# Antibody variants against a Tox-PL-2 domain-containing protein

Target, a Tox-PL-2 domain-containing protein from Cyanophyceae: MKYLTLKQKQYLAEIANSYANLQCVQCAVAIKNYLQLVGIQGKLITINTQADLDYRNCFLYDDSIGGDAISETGYHEGVMVIIDGIEIVFDNHHPQGVAKVEWLANFQFFGKIHLGQELIVIEENF

Starting Fv, with heavy (HC) and light (LC) chains each numbered sequentially: VH: QVQLQESGPGLVKPSQTLSLTCSFSGFSLSTSGIGVGWIRQPSGKGLEWLAHIYSNDKKNYNPSLKSRLTISKDTSKNQVSLKITSVTAADTAVYFCARIRSPYSNFDSWGQGTLVTVSS VL: DIQMTQSTSSLSASVGDRVTITCRASQSIYFVLNWYQQKPGKAVKLLIYEYDILQSGVPSRFSGSGSGTDYTLTISSLQQEDFATYFCQQHYRGRSTFGQGTKLEIK

Computed backbone of the complex, before any changes:
């Protein structure tokens, strides 16, 4: 089992910084591909706000960023890697990574705010 | 008690830069998802959004005016500033600042506005 | 860029009337629409956000509806304090556009 080096962590940040808002899938794929190339295991984490329950769930926000929606489909992806025993997630808005617990807690959408709904979270090993 | 107050020069000569400051209380730009925006209203006319800035320094500008606008914040002073370069008579308006709130980008608290006249 | 049109610039009504004010977007705005009230000498007030959610402290006689490109603000029983200019605003992808305003005058 391999661990991320400082150089590899810096390169992950460069990958993540190259993707704009609304490009989460492309970002997650690029990070996953790099980690697989260098032999580091992780998880692809998929977020779903269940926009079919209420159409306004299609706009997903991240409290750590603020501002505009980070998804317009209710769908978002990030890549989780264990760093120093901590589950750290990288996405196009967190090139330096963020703890998984805080990453999930920072998501906001209509159903969570007004209807008591929760995210669907799917994790896939790679 | 959220309060916002605009301050500006009152009178600006054509071709000069208009500088506006929004001073606010009852909230902080250290809080995620909070921002301040600028909206203007020429006499007898509608509202025109100019720009807004969020606590994370994310900025959005009205595309028709973007080349002339600069928005900035000073979190420690609870201030947001707007500059408009190369002003003309068309920039004569009442200028409002307002708190903008993520997720819905609504302007949920407004200042009373300050009149700026562009005249020789 | 998305244009917001309020085709009625001025509207007269009596206390107690049901009043509707319309706003049309040049393209679908996915319900990202707010309503504001402006009275002379007073700060602009947010009434409704996300097309149909009433802002805290706004009387329940105000309501919003619509879909696609067409949105309405309704005042179910007009009061003397409701004469004002009303603006719609879209904020799709961080770019706000206001309608021209509808001035509501009490007969």

All structures are computed, and every statement about binding is a prediction from a modeled interface score, not a measurement.

## Round 1

What does HC p.Tyr54Asn + p.Tyr104Thr do to the starting design?

Prediction: The variant is far inferior by the score, so the start remains the incumbent. HC Tyr54 rests on target Gly67, while HC Tyr104 lies against target Ile113 and hydrogen-bonds to His114. With small polar replacements, the antibody cannot be placed reliably. Losing either ring, or both, could be responsible.

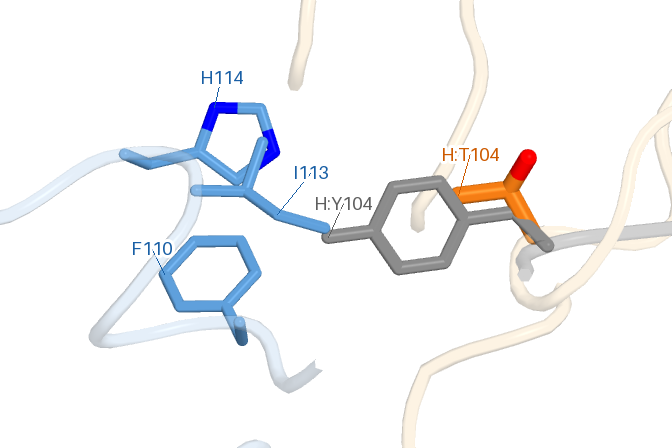
HC p.Tyr104Thr overlaid on the earlier pose, with the old side chain gray, the new one orange, and target Phe110, Ile113 and His114 blue. Throughout, dashed lines are the polar contacts of just the one model drawn; only those that persist from model to model count as bonds in the text.

## Round 2

How does HC p.Tyr54Trp fare?

Prediction: It is expected to bind more tightly and becomes the incumbent. This CDR-H2 residue still meets target Gly67, and a broader ring may better cover the backbone that glycine leaves exposed. Target Asp68 gains a salt bridge with HC Lys58 and a hydrogen bond with HC Asn60, although LC Tyr92 lets go of target Glu72.

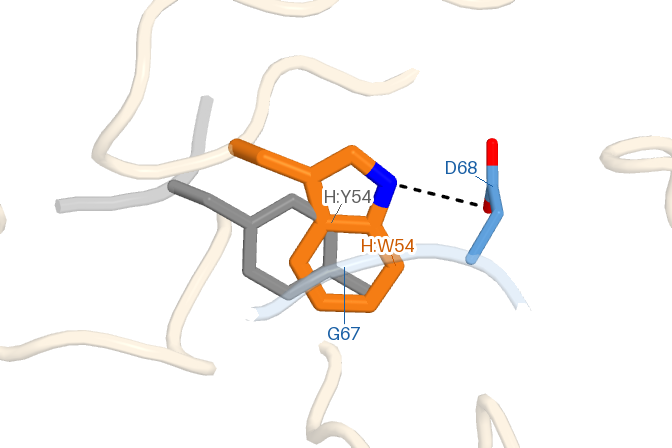
HC p.Tyr54Trp beside target Gly67 and Asp68.

## Round 3

What follows from LC p.Tyr51Ser?

Prediction: Modeled binding is far weaker, and the incumbent stays. The CDR-L2 tyrosine lies against target Arg56, whereas the serine variant yields no trustworthy complex. Serine may be too small to replace the ring, either at the interface or in supporting its own loop.

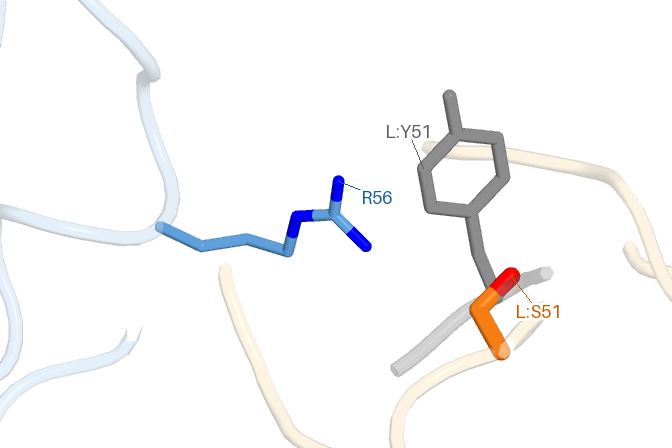
LC p.Tyr51Ser with target Arg56.

## Round 4

How does LC p.Arg93Tyr compare with the incumbent?

Prediction: The two are about level by the score, so arginine stays. In CDR-L3, its salt bridge to target Glu72 gives way to tyrosine packing against Leu22 and Glu72, plus a hydrogen bond from the binder's backbone to Glu72. HC Lys58 also loses its bridge to target Asp68. New packing may offset the lost charge pairs.

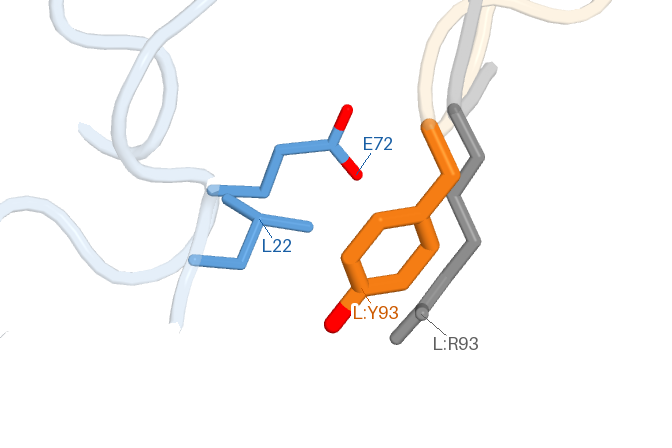
LC p.Arg93Tyr near target Leu22 and Glu72.

## Round 5

What happens with HC p.Asn60Tyr + LC p.Val32His?

Prediction: Superior by the score, this pair is carried forward. In CDR-L1, histidine keeps valine's contact with target Phe59 and adds a hydrogen bond to Tyr61, as a polar ring can. In CDR-H2, tyrosine gives up asparagine's hydrogen bond to target Asp68 and only grazes it. Histidine looks the likelier contributor, but neither mutation is tested alone.

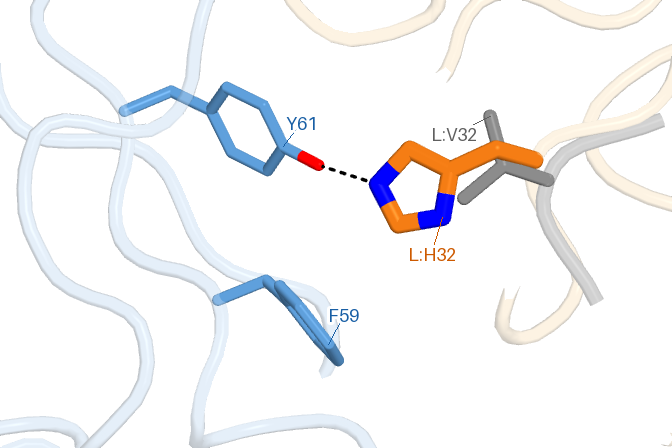
LC p.Val32His with target Phe59 and Tyr61, the old binder overlaid on the new pose.

## Round 6

What is the effect of HC p.Pro103Ala + p.Tyr104Leu?

Prediction: The variant is predicted to bind far more weakly and is dropped. In CDR-H3, proline sits against target Tyr61 and Ile113, and tyrosine contacts Ile113 and hydrogen-bonds to His114. No dependable pose emerges after the change. The loop may need proline's rigidity, tyrosine's hydroxyl-bearing ring, or both.

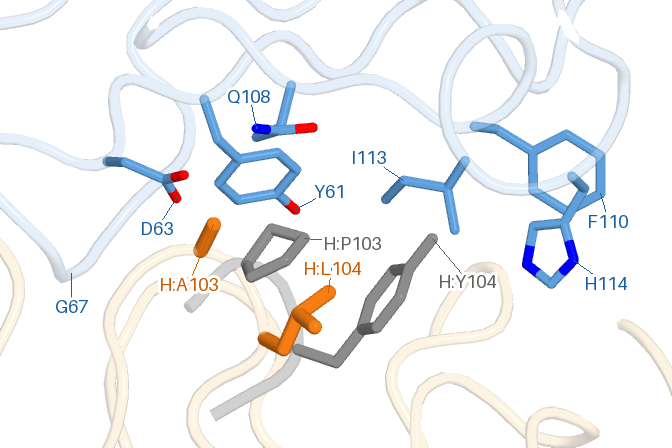
HC p.Pro103Ala + p.Tyr104Leu among target residues including Tyr61, Ile113 and His114.

## Round 7

Where does LC p.Ile53Arg rank?

Prediction: It roughly ties with the incumbent and is not adopted. The CDR-L2 isoleucine touches target His114; arginine keeps that contact, adds a hydrogen bond there and reaches Phe110. Meanwhile, HC Asn56 loses its bond to the backbone of target Ser64. Either side chain seems to supply enough nonpolar surface for this helical patch.

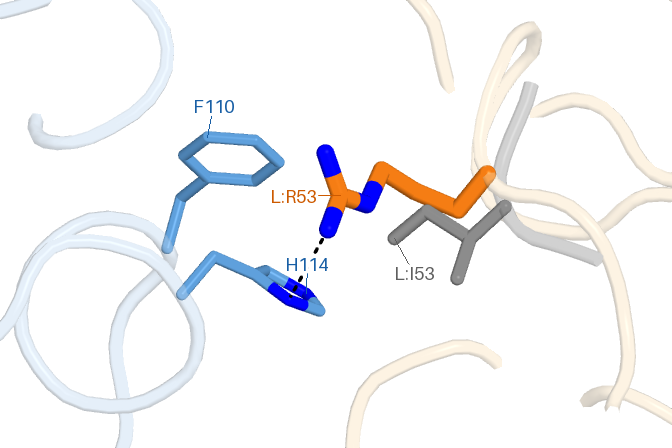
LC p.Ile53Arg alongside target Phe110 and His114.

## Round 8

What comes of HC p.Gly33Ser?

Prediction: Computed binding is essentially unchanged, and glycine stays. The backbone hydrogen bond between this CDR-H1 position and target Asp63 survives, as it requires no particular side chain. Serine adds packing against Asp63, but HC Ser102 loses its hydrogen bond to that residue, perhaps canceling any gain.

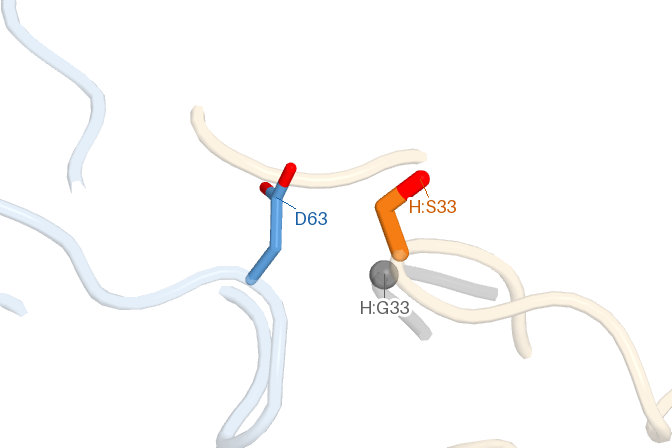
HC p.Gly33Ser next to target Asp63.

## Round 9

How does the design respond to HC p.Ser32Tyr + p.Pro103Leu?

Prediction: The pair is inferior by the score and is set aside. In CDR-H1, tyrosine only brushes target Asp63, where serine fits closely. In CDR-H3, leucine keeps proline's contacts with target Tyr61 and Ile113 and adds Gln108 and Phe109. However, neighboring HC Gly33 and Ser102 lose hydrogen bonds to the target backbone, suggesting that extra bulk at one or both sites displaces the loops.

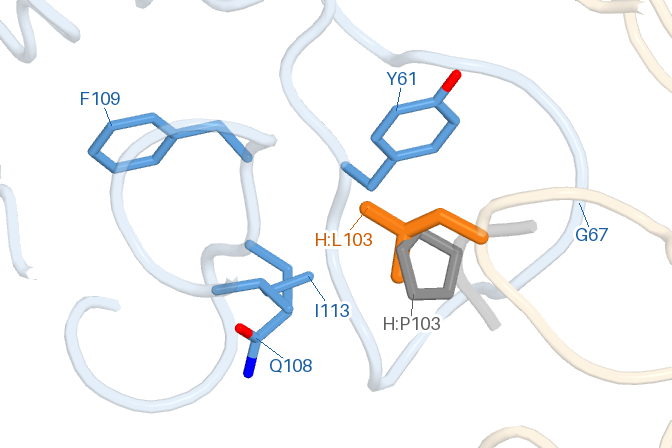
HC p.Pro103Leu with target residues including Tyr61, Gln108, Phe109 and Ile113.

## Round 10

What does HC p.Ser32Gly do?

Prediction: The score hardly moves, and the incumbent holds. Removing the side chain leaves only a glancing contact with target Asp63, and nothing else shifts. Serine's packing there probably contributes little.

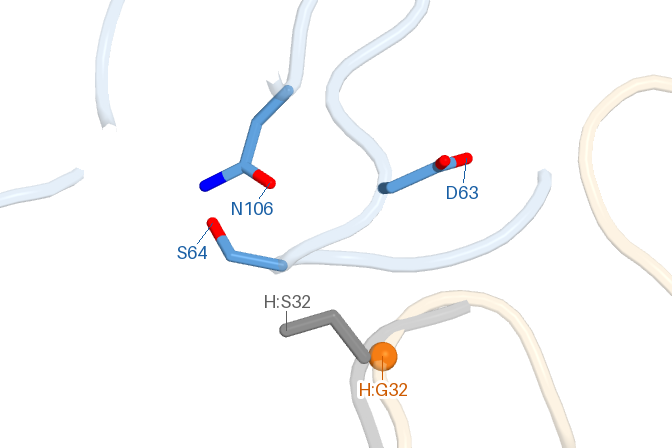
HC p.Ser32Gly near target Asp63, Ser64 and Asn106.

## Round 11

How does HC p.Ser105Arg perform?

Prediction: Tighter binding is predicted, making this the incumbent. The CDR-H3 serine scarcely reaches target Gly67, whereas arginine lies along it and forms a salt bridge with Asp68. Length and positive charge plausibly suit this acidic loop. HC Trp54 and Tyr60 also gain hydrogen bonds to the backbone of target Gly66 and Ile65, respectively, while HC Gly33 loses its bond to target Asp63.

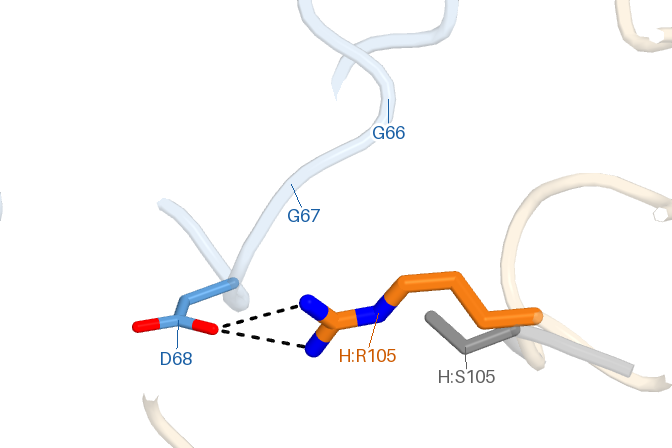
HC p.Ser105Arg beside target Gly66, Gly67 and Asp68.

## Round 12

What results from HC p.Tyr60Leu + LC p.Phe31Pro?

Prediction: By the score it is far inferior, and neither mutation is kept. HC Tyr60 covers target Ile65 and Gly66 and bonds to the Ile65 backbone; LC Phe31 leans on target Tyr55. The variant has no credible docked arrangement. Leucine lacks the hydroxyl, and proline removes an aromatic ring and may bend CDR-L1, but their effects cannot be separated.

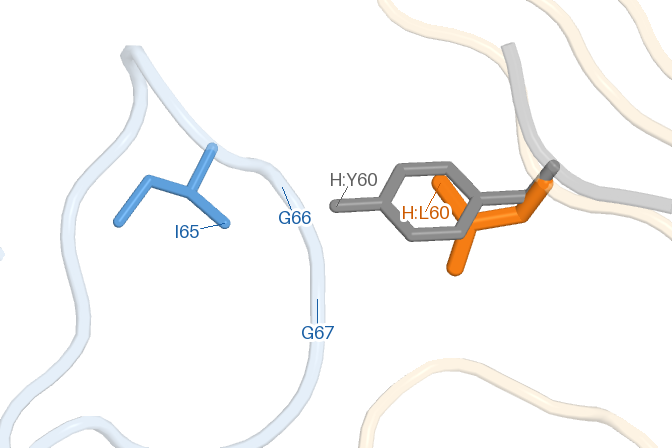
HC p.Tyr60Leu overlaid on the earlier pose, with target Ile65, Gly66 and Gly67.

## Round 13

What happens when HC p.Trp54Tyr restores the starting residue?

Prediction: The antibody is expected to bind more weakly, so tryptophan remains. Both residues press against target Gly66 and hydrogen-bond to its backbone, so the contacts do not explain the gap. The result agrees with round 2 in favoring the larger ring.

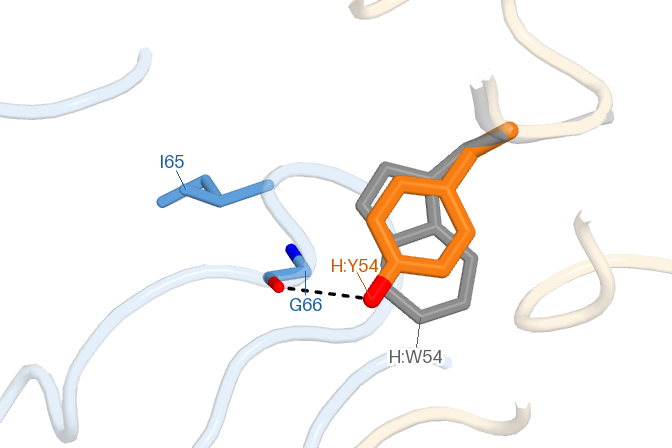
HC p.Trp54Tyr near target Ile65 and Gly66.

## Round 14

Where does LC p.His32Asp leave the design?

Prediction: Far weaker binding is computed, and histidine is retained. Its ring meets target Phe59 and hydrogen-bonds to Tyr61, while the aspartate variant cannot be positioned with confidence. Since valine also packs here, the likely problem is burying a negative charge against aromatic residues.

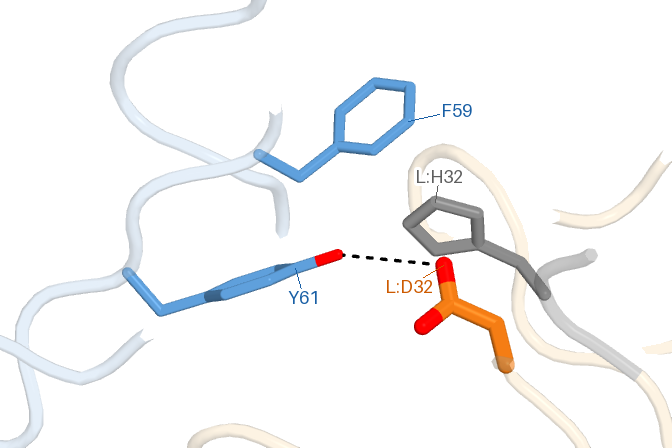
LC p.His32Asp with target Phe59 and Tyr61.

## Round 15

How does LC p.Arg93Lys compare?

Prediction: It is on a par with the incumbent, which stays. Lysine gives up the salt bridge to target Glu72 and merely skims Asp68, while LC Asp52 gains a bridge to target Arg56. Together with round 4, this suggests that the Glu72 charge pair is replaceable.

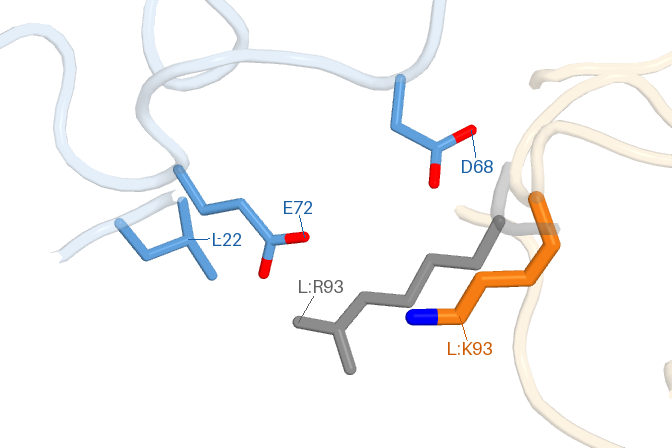
LC p.Arg93Lys near target Leu22, Asp68 and Glu72.

## Round 16

What is the outcome of LC p.Tyr51Ile + p.Gly94Asn?

Prediction: This combination is far inferior by the score and is discarded. At LC position 51, both residues make only marginal contact with target Tyr55. In CDR-L3, asparagine bonds to target Asp68, as glycine's backbone does, and adds packing and a hydrogen bond at Gly67. Elsewhere, HC Arg105 gains hydrogen bonds, but HC Trp54 loses its hold on target Gly66. That loss may outweigh the gains, or the missing LC tyrosine may matter, as in round 3.

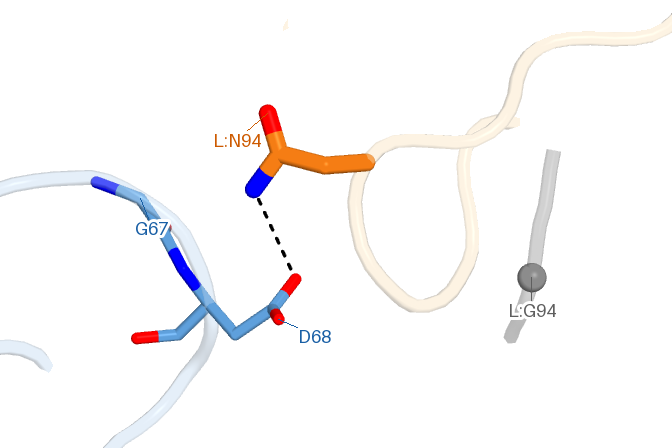
LC p.Gly94Asn with target Gly67 and Asp68, the old binder overlaid on the new pose.

## Round 17

What does HC p.Trp54Asn yield?

Prediction: Modeled binding is weaker, and the incumbent stands. Asparagine hydrogen-bonds to the backbone of target Ile65, replacing tryptophan's bond and packing at Gly66. As with tyrosine, a smaller side chain seems unable to match the broad indole ring.

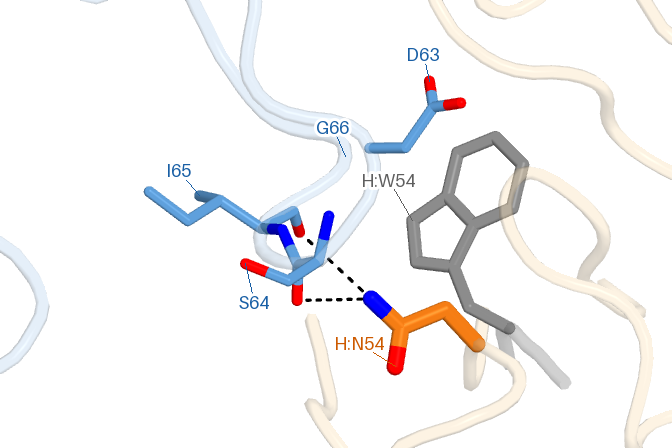
HC p.Trp54Asn beside target Asp63, Ser64, Ile65 and Gly66.

## The overall best design

The round 11 design carries HC p.Tyr54Trp + p.Asn60Tyr + p.Ser105Arg and LC p.Val32His. It is predicted to bind far more tightly than the start, with a confidently modeled interface.

Its sequence: VH: QVQLQESGPGLVKPSQTLSLTCSFSGFSLSTSGIGVGWIRQPSGKGLEWLAHIWSNDKKYYNPSLKSRLTISKDTSKNQVSLKITSVTAADTAVYFCARIRSPYRNFDSWGQGTLVTVSS VL: DIQMTQSTSSLSASVGDRVTITCRASQSIYFHLNWYQQKPGKAVKLLIYEYDILQSGVPSRFSGSGSGTDYTLTISSLQQEDFATYFCQQHYRGRSTFGQGTKLEIK

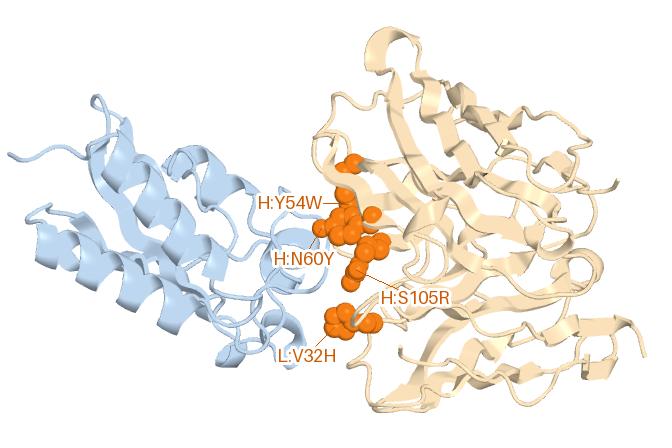
The whole final complex, with the target pale blue, the binder pale orange, and side chains that differ from the start as orange spheres.

## What does this target want from a binder?

Along the target loop from Asp63 to Asp68, the predictions favor broad rings that can hydrogen-bond to backbone: tryptophan at HC 54 and, less certainly, tyrosine at HC 60. They also favor a long, positive arginine at HC 105, facing target Asp68.

On the target's aromatic and nonpolar surfaces, the favored design relies largely on rings. HC Pro103 and Tyr104 cover target Tyr61, Ile113 and His114, while LC Tyr30, Phe31, His32 and Tyr92 engage target Tyr55, Phe59 and Tyr61. LC 53, LC 93 and HC 33 tolerate the alternatives tried, and HC 32 accepts glycine.

The predictions disfavor aspartate at LC 32, serine in place of LC Tyr51, and smaller residues at HC 54. Every variant that trades an interface aromatic for a nonaromatic residue ranks lower, though several carry another mutation too. Extra local contacts appear to be a poor trade when they loosen the heavy chain's modeled grip on the target loop.